# Fitting a nanobody to the loops of EngB

How does a binder grip a surface where oily side chains sit among charges and exposed backbone? This site on the probable GTP-binding protein EngB from Thermotoga maritima is made of loops and parts of helices. It mixes tryptophan, prolines and aliphatic residues with lysines, arginine and amides, so covering a nonpolar patch can also take water away from a polar neighbor.

Target sequence: MIIRDVELVKVARTPGDYPPPLKGEVAFVGRSNVGKSSLLNALFNRKIAFVSKTPGKTRSINFYLVNSKYYFVDLPGYGYAKVSKKERMLWKRLVEDYFKNRWSLQMVFLLVDGRIPPQDSDLMMVEWMKSLNIPFTIVLTKMDKVKMSERAKKLEEHRKVFSKYGEYTIIPTSSVTGEGISELLDLISTLLKEN

Starting nanobody: QVQLVESGGGLVQAGGSLRLSCAASGFTVSDFNMAWFRRAPGKEREFVAYINGETGFLEYTDSVKGRFTISRDHAKNTVSLQMNSLRPEDTAVYYCAKKDKRPGTEFDYWGQGTRVTVSA

The two are predicted to dock like this:
Amino acid sequence: MIIRDVELVKVARTPGDYPPPLKGEVAFVGRSNVGKSSLLNALFNRKIAFVSKTPGKTRSINFYLVNSKYYFVDLPGYGYAKVSKKERMLWKRLVEDYFKNRWSLQMVFLLVDGRIPPQDSDLMMVEWMKSLNIPFTIVLTKMDKVKMSERAKKLEEHRKVFSKYGEYTIIPTSSVTGEGISELLDLISTLLKEN
Amino acid sequence: QVQLVESGGGLVQAGGSLRLSCAASGFTVSDFNMAWFRRAPGKEREFVAYINGETGFLEYTDSVKGRFTISRDHAKNTVSLQMNSLRPEDTAVYYCAKKDKRPGTEFDYWGQGTRVTVSA
């Protein structure tokens, strides 16, 4: 897939804020600081995935219009320490409403830090998406920061953990080196049936 | 075997109203996600209205918000589209479509369409 145009067209805080569904849609989610914005910018081949926001107000869904035909959706991060129970429940409601109601969503890309074992919050996210029948693909981020000698072991460790939940595609990536970016774009192109 | 049959199309003057109906067989309308799409002459098929079978969530394309209402009737096993304040740009063939409740699935069954013509 070649991305020619990207625009942030909506910052949604409720389902009433969603832009009209288009030809296809994929979403991105992960722990706070997993490198989601950097990965999106690498996919877009431009620095757009950062939108000026009030710090601590990450409870919105960003809709990027791609090639005037598709949405790439940036879901708010999870697992941030020192958030209130109320803030966690608001996050859960925002994301649950999106998952349950957005009929045009075709795939969720779950970003997981490739340098460390999957965290409990990542596994809880997997269980939750599975219970809602949400299709997802696992994306390991920051693979440029994994020692070459440990790379195969790290990949296998992640594969073993996630295999307990089902058979999932796992794509290693780096926004620094560009590893896996073409593979992700090709998968997205296939999912969206881009001509 | 699943079947969707649209009716209620026709010729209407701008500002008028029509009610489209989609009769479903082979499944219960209330158990699935239902939508209306339309295709204007020389254009691609576009989304019009959607109702989520589980949650009842409604979604409309921007150009029809406040004018069109999707609804369903369990007893008749139908989905309807009430179209008010019609405009010439609403002229199209309107299609009813069914989708599995599971996210990431496509609309898998379509009706034959019903033609709506809105004259100036």
């Amino acid at each position: 897939m070649i991305i020619r145009d990207v625009e942030l067209v909506k910052v949604a805080r409720t389902p009433g804020d969603y832009p009209p569904p288009l030809k296809g849609e994929v979403a991105f989610v992960g722990r706070s600081n997993v490198g989601k914005s950097s990965l999106l910018n690498a996919l877009f081949n431009r620095k757009i995935a950062f939108v000026s926001k009030t710090p601590g107000k990450t409870r919105s869904i960003n809709f990027y219009l791609v090639n005037s035909k598709y949405y790439f959706v940036d879901l708010p991060g999870y697992g941030y320490a020192k958030v209130s129970k109320k803030e966690r429940m608001l996050w859960k409601r925002l994301v649950e409403d999106y998952f349950k109601n957005r009929w045009s969503l075709q795939m969720v890309f779950l970003l997981v830090d490739g340098r460390i074992p999957p965290q409990d919050s990542d596994l809880m996210m997997v269980e939750w998406m599975k219970s809602l029948n949400i299709p997802f693909t696992i994306v390991l981020t920051k693979m440029d920061k994994v020692k070459m000698s440990e790379r195969a072991k790290k990949l296998e460790e992640h594969r073993k953990v996630f295999s307990k939940y089902g058979e999932y595609t796992i794509i290693p990536t780096s926004s620094v080196t560009g590893e896996g970016i073409s593979e992700l774009l090709d998968l997205i192109s296939t999912l969206l049936k881009e001509n | 075997q699943v079947q969707l049959v649209e009716s209620g199309g026709g010729l209407v003057q701008a500002g008028g109203s029509l009610r489209l109906s989609c009769a479903a067989s082979g499944f219960t309308v209330s158990d699935f996600n239902m939508a209306w799409f339309r295709r204007a002459p020389g254009k691609e098929r576009e989304f019009v209205a959607y109702i989520n079978g589980e949650t009842g969530f409604l979604e409309y394309t921007d150009s029809v918000k406040g004018r069109f209402t999707i609804s369903r009737d369990h007893a008749k096993n139908t989905v309807s589209l009430q179209m008010n304040s019609l405009r010439p740009e609403d002229t199209a063939v309107y299609y009813c479509a069914k989708k599995d409740k599971r996210p990431g699935t496509e609309f898998d069954y379509w009706g034959q369409g019903t033609r709506v013509t809105v004259s100036a």

Every structure and binding effect here comes from computation, not measurement. Residues are numbered sequentially along each chain, without an antibody scheme.

At the start, the binder's F47, Y50, K99 and F107 gather around target W103. CDR2 meets target P15, P21 and K100 through R102, while CDR3 reaches target L105, N133, I134 and K193. Each step is made on the running best and compared with it. Substitutions always belong to the binder, and target residues are marked as such.

## P103V

What happens when valine replaces this CDR3 proline?

The design is predicted to bind much more tightly and becomes the running best. Proline touches target N133 and I134, whereas valine lies against the nonpolar target L105, I134 and P135. Nearby, binder R102, G104 and T105 gain hydrogen bonds to the target. Opening the proline ring may let the whole loop settle more closely.

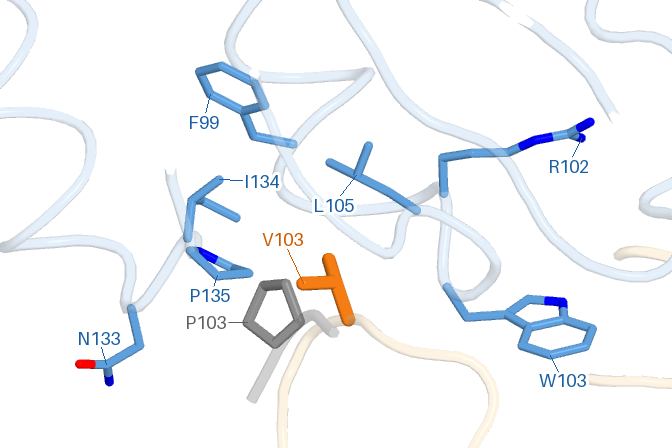
P103V, with the old side chain gray, the new one orange and target residues, including L105, I134 and P135, blue. Each close-up shows one of several predicted models, with close polar atoms joined by dashes; only those that persist from model to model count as bonds in the text.

## R102P and T105L

How does CDR3 fare with two polar side chains made nonpolar?

Predicted binding is stronger, and both substitutions are carried forward. Proline gives up arginine's hydrogen bond to the backbone of target L132 and rests on target N133. Leucine loses threonine's side-chain hydrogen bond to target Q106, keeps the backbone one, and adds contact with target G24 and S104. The extra buried surface may outweigh the lost bonds, though this step cannot divide the credit.

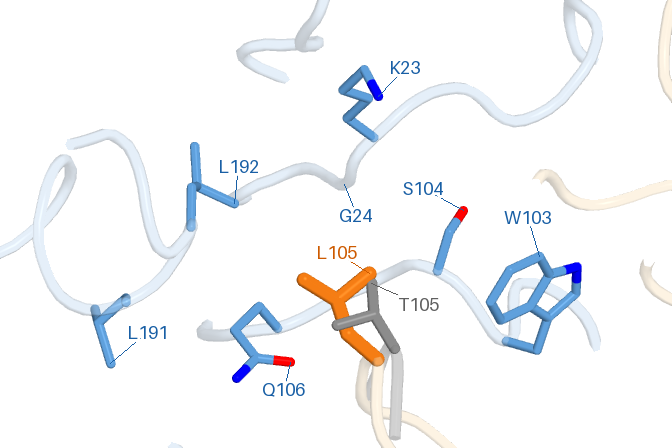
T105L beside target G24, S104 and Q106.

## L105T

What if threonine returns while binder P102 stays?

The calculation strongly disfavors this, so leucine remains. Threonine hydrogen-bonds to target Q106 and N195 but leaves target G24 and S104, and the salt bridge from binder E106 to target K193 disappears. In this loop, leucine's coverage appears to be worth more than a hydroxyl's bonds.

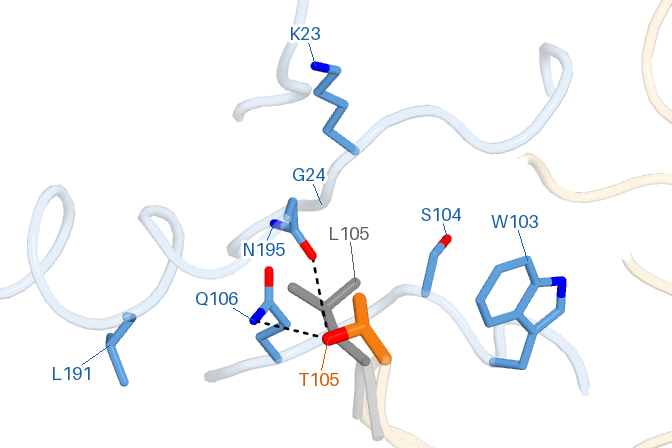
L105T with target G24, S104, Q106 and N195.

## F32Y and V103F

What comes of a hydroxyl in CDR1 and an aromatic ring in CDR3?

The pair is predicted to bind far more weakly and is dropped. Neither residue at binder position 32 has steady target contact. Phenylalanine at 103 keeps target I134 and P135 but trades target L105 for N133, while binder K99 leaves target W103. The ring may be too bulky for valine's place, although an indirect effect of F32Y cannot be excluded.

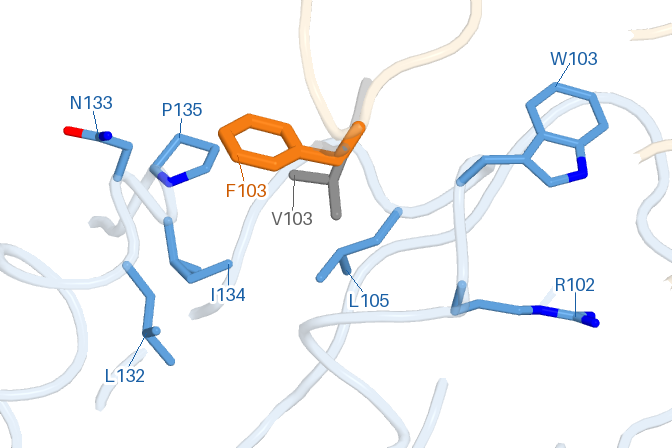
V103F among target L105, N133, I134 and P135.

## Y50I and E54P

How does CDR2 respond to isoleucine at 50 and proline at 54?

This combination is computed to be favorable and joins the running best. Isoleucine touches target W103, as tyrosine does. Proline forfeits glutamate's salt bridge with target K100, and some CDR3 contacts also lapse. The contacts do not explain the gain; a stiffer CDR2 or a better fit against the tryptophan are only possibilities.

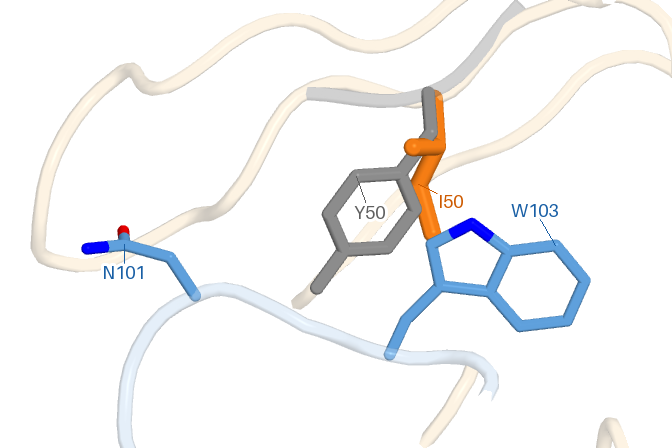
Y50I next to target N101 and W103.

## V103P

Does restoring the original proline at 103 matter now?

Predicted binding is much weaker, and valine stays. Proline still reaches target L105 and I134 and adds P135, but binder L105 loses its backbone hydrogen bond to target Q106 and its contact with target L192. As in the first step, this suggests that position 103 acts partly through the shape of the loop.

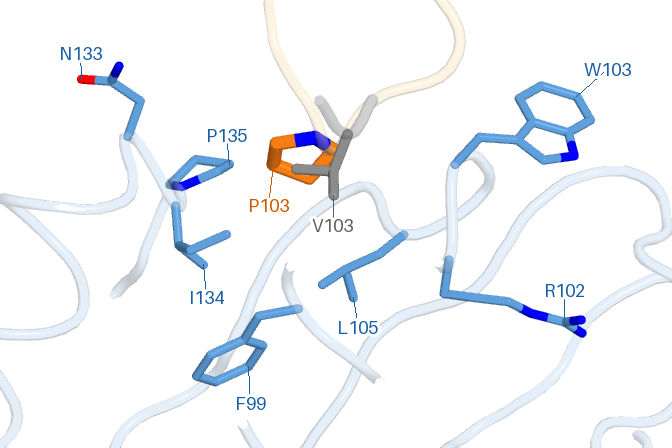
V103P near target L105, I134 and P135.

## E59M and V103I

What do methionine in CDR2 and isoleucine in CDR3 do together?

They are computed to be highly unfavorable and are not kept. Methionine touches target Y18 and P21 but cannot replace glutamate's salt bridge with target R102. Isoleucine adds contact with target W103 and P135, yet binder L105 loses its backbone bond to target Q106, and binder E106 comes near the like-charged target E194. Either substitution could be responsible.

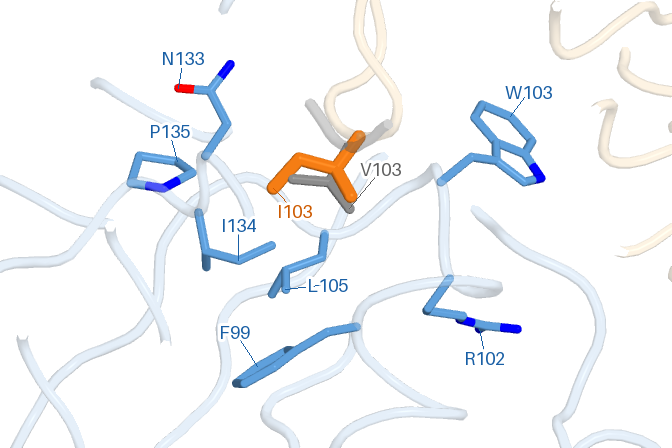
V103I with target W103, L105, I134 and P135.

## F57S and P102H

What follows from serine at 57 and histidine at 102?

The pair is heavily disfavored by the calculation, leaving the running best unchanged. The variant cannot be placed reliably, so its contacts are unknown. Beforehand, F57 covers target P15, Y18 and N101, while P102 only grazes target W103 and L132. Losing the aromatic cover is a plausible cost, but it is not tested alone.

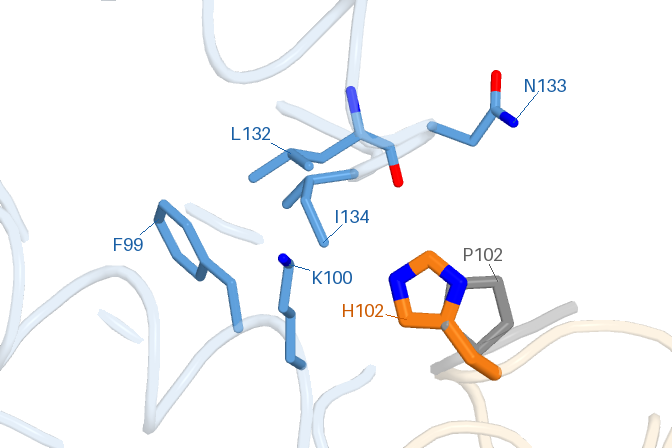
P102H with target K100, L132 and N133.

## I50F and V103I

How does the interface take larger hydrophobic residues at 50 and 103?

This design is predicted to bind much more weakly and is set aside. Phenylalanine keeps the contact with target W103, and isoleucine adds target P135 to valine's partners. Binder L105 slips off target L192, but CDR2 gains hydrogen bonds, so the contacts offer no clear account of so large a loss.

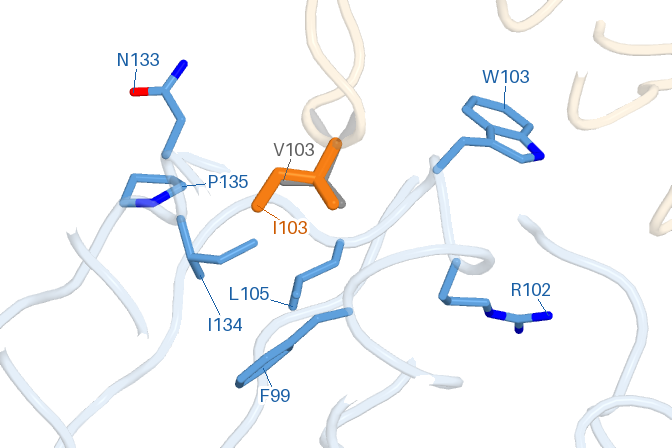
V103I beside target L105, I134 and P135.

## G104Y and F107W

What if CDR3 carries tyrosine at 104 and tryptophan at 107?

Predicted binding is far weaker, and neither is retained. No dependable arrangement of the complex emerges. In the running best, G104 bonds backbone to backbone with target W103 and L105, and F107 leans on target W103. Such a close approach may need glycine, though the larger ring at 107 could also interfere.

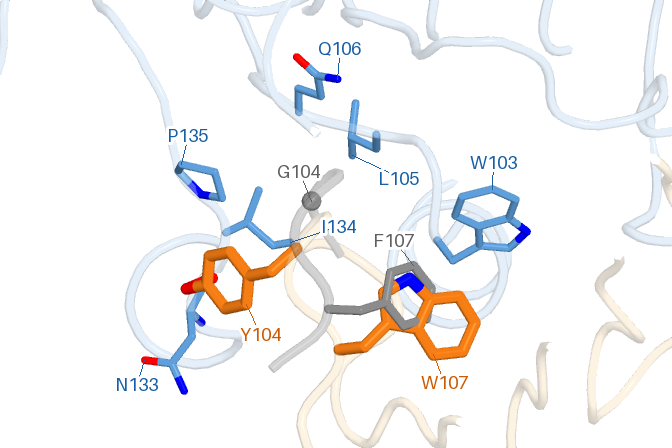
G104Y and F107W with target W103, L105 and Q106.

## N52Y

What does tyrosine do in place of this CDR2 asparagine?

Predicted binding is about the same, and the running best keeps asparagine. Its hydrogen bond to the backbone of target K100 gives way to tyrosine's contacts and hydrogen bonds along target N101, R102 and W103. Meanwhile binder F57 leaves target Y18, and binder L105 leaves target G24 and L192. The gains and losses may cancel.

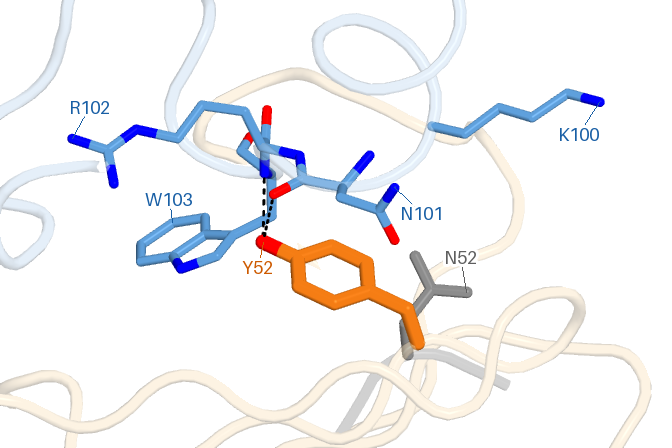
N52Y alongside target K100, N101, R102 and W103.

## F57M and L105H

How do methionine at 57 and histidine at 105 compare?

Together they are computed to be very unfavorable and are discarded. The modelled placement is too uncertain to read. The step removes both the ring lying on target P15, Y18 and N101 and the leucine spanning target G24, S104, Q106 and L192, so it may weaken separate patches at once.

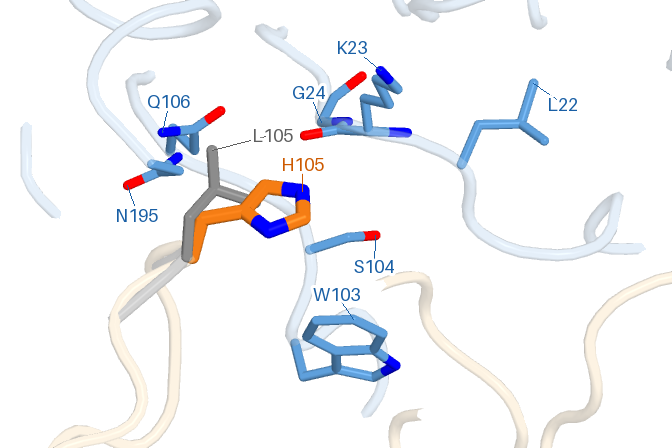
L105H near target G24, S104 and Q106.

## E59Y and P102M

What is the effect of tyrosine at 59 with methionine at 102?

The variant is predicted to bind far more weakly and goes no further. Its position on the target is unresolved. Tyrosine lacks the charge that pairs E59 with target R102, and methionine relaxes a backbone constraint at a position with little target contact. Either change might contribute.

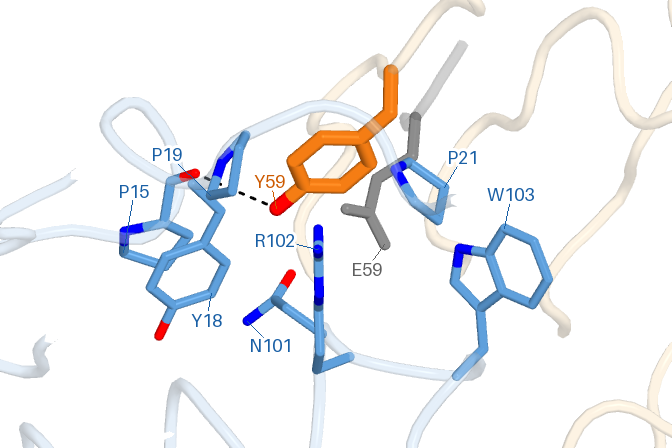
E59Y with target Y18, P21 and R102.

## L105Q

What changes with glutamine, a polar residue of similar size, at 105?

The calculation strongly disfavors it, and leucine stays. Glutamine hydrogen-bonds to the backbone of target K23 and still touches target G24 and Q106. However, it loses target S104 and L192 and the backbone bond to target Q106. As with threonine, a new polar bond seems not to repay the loss of leucine's fit.

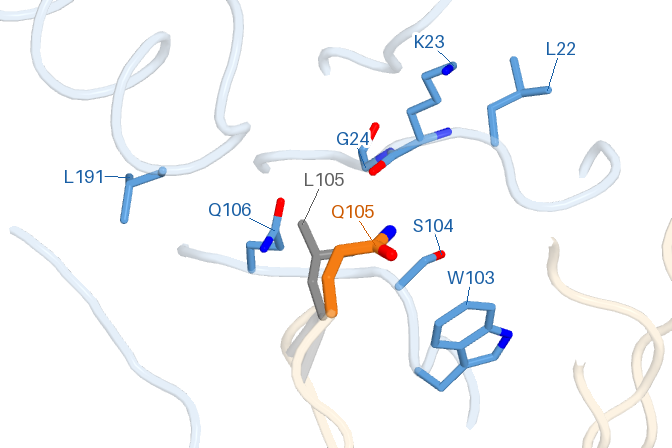
L105Q among target K23, G24, S104 and Q106.

## P102R and L105T

What happens when both positions revert to their starting residues?

Predicted binding is much weaker, so the running best stands. Arginine hydrogen-bonds to the backbone of target F99 and L132, and threonine's side chain to target Q106. Yet leucine's contacts with target G24, S104 and L192 vanish, and binder V103 leaves target I134. The added bonds may bring little because they replace bonds to water.

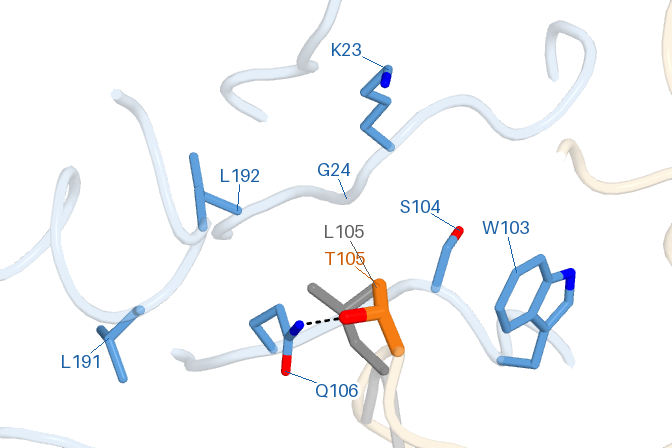
L105T beside target G24, S104, Q106 and L192.

## V103F and L105D

How does CDR3 fare with a ring at 103 and an acid at 105?

This pair is computed to be strongly unfavorable and is left behind. The model gives no trustworthy geometry. Aspartate would put a charge where leucine meets target G24 and L192, and phenylalanine might crowd valine's place by target L105 and I134.

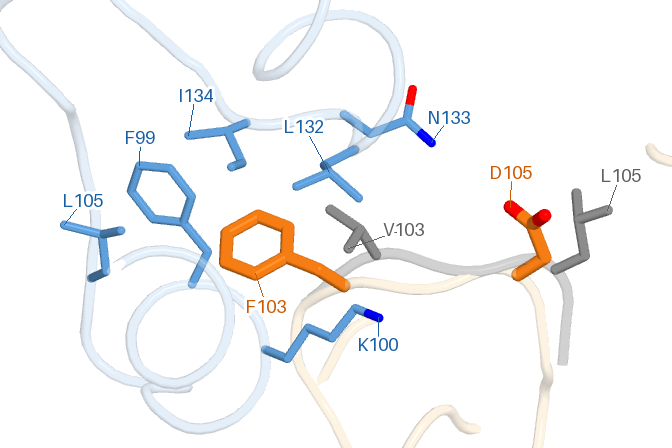
V103F and L105D, with the old binder laid onto the new pose, near target L105, N133 and I134.

## F57Y

What difference does a hydroxyl on this CDR2 ring make?

The design is predicted to bind more weakly, so phenylalanine is kept. Tyrosine preserves the contacts with target P15, Y18 and N101 and adds a hydrogen bond to the backbone of target P15. Binder L105 loses target L192. That loss, or the cost of stripping water from the hydroxyl, may outweigh the bond.

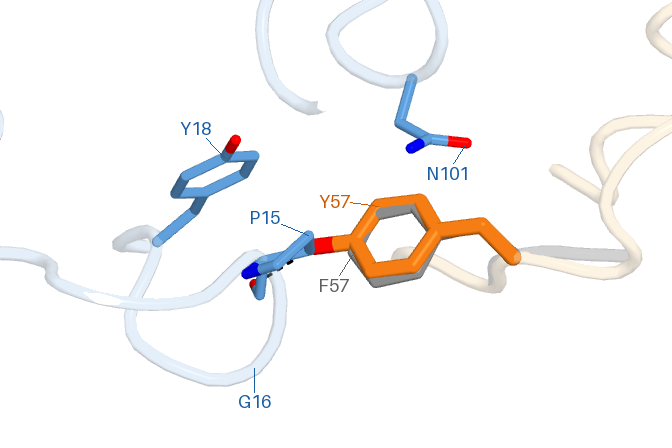
F57Y with target P15, G16, Y18 and N101.

## I50Y and V103F

What if positions 50 and 103 both turn aromatic?

Predicted binding is far weaker, and neither substitution is adopted. Tyrosine still meets target W103, and phenylalanine adds target F99 and P135 to valine's partners, while binder L105 loses target L192. The contacts alone do not explain the drop, though it agrees with the other steps that enlarge these positions.

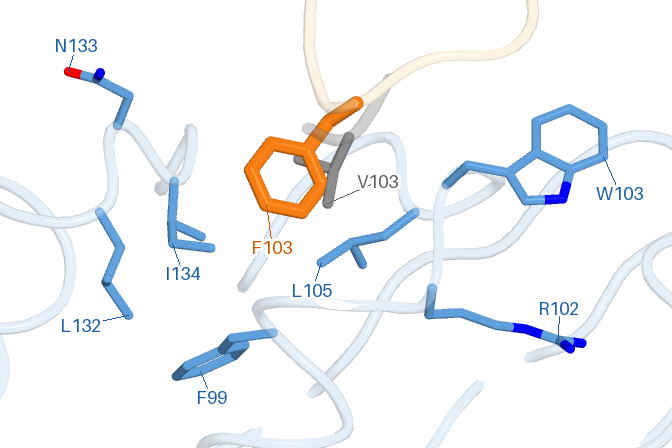
V103F among target F99, L105 and I134.

## N33M and E59F

What comes of nonpolar residues at 33 in CDR1 and 59 in CDR2?

They are strongly disfavored by the calculation and are not carried forward. Asparagine only brushes target W103, whereas methionine lies against it and target N101. Phenylalanine spreads over target Y18, P20, P21 and W103, but the salt bridge with target R102 is gone. Binder F47, F57 and D62 lose contacts on that same patch, suggesting that the ring displaces its neighbors.

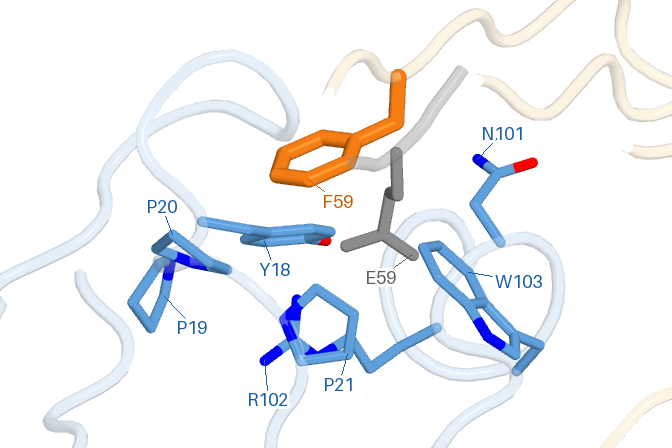
E59F with target Y18, P20, P21, R102 and W103.

## The resulting design

The best design overall carries Y50I, E54P, R102P, P103V and T105L, and is predicted to bind much more tightly than the start, with a confidently modelled interface.

Final sequence: QVQLVESGGGLVQAGGSLRLSCAASGFTVSDFNMAWFRRAPGKEREFVAIINGPTGFLEYTDSVKGRFTISRDHAKNTVSLQMNSLRPEDTAVYYCAKKDKPVGLEFDYWGQGTRVTVSA

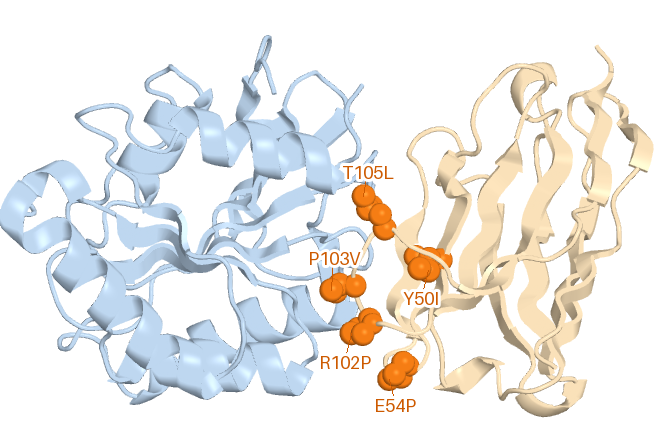
The whole final complex, with the target pale blue, the binder pale orange and side chains that differ from the start as orange spheres.

## What does this target want from a binder?

The predictions favor a CDR3 with modest aliphatic side chains on either side of a glycine. Binder V103 fits target L105 and I134, G104 pairs with the target backbone, and binder L105 covers target G24, S104, Q106 and L192. The valine and leucine have the firmest support, since single substitutions test each.

Around target W103, the favored design places F47, I50 and F107, with F57 over target P15, Y18 and N101. Binder N52 and T55 supply hydrogen bonds, although tyrosine is tolerated at 52. The acids E44, E59 and E106 pair with target K23, R102 and K193, respectively. Binder I50, P54 and P102 enter in pairs of substitutions, so their individual worth is uncertain.

The predictions argue against proline at 103, polar residues at 105 and tyrosine at 57. More tentatively, from paired steps, they disfavor extra bulk at 103 or 104, aromatic rings at 50, and losing the ring at 57 or the acid at 59. Added contacts often come with no gain in predicted binding, so each is best weighed against what its neighbors give up.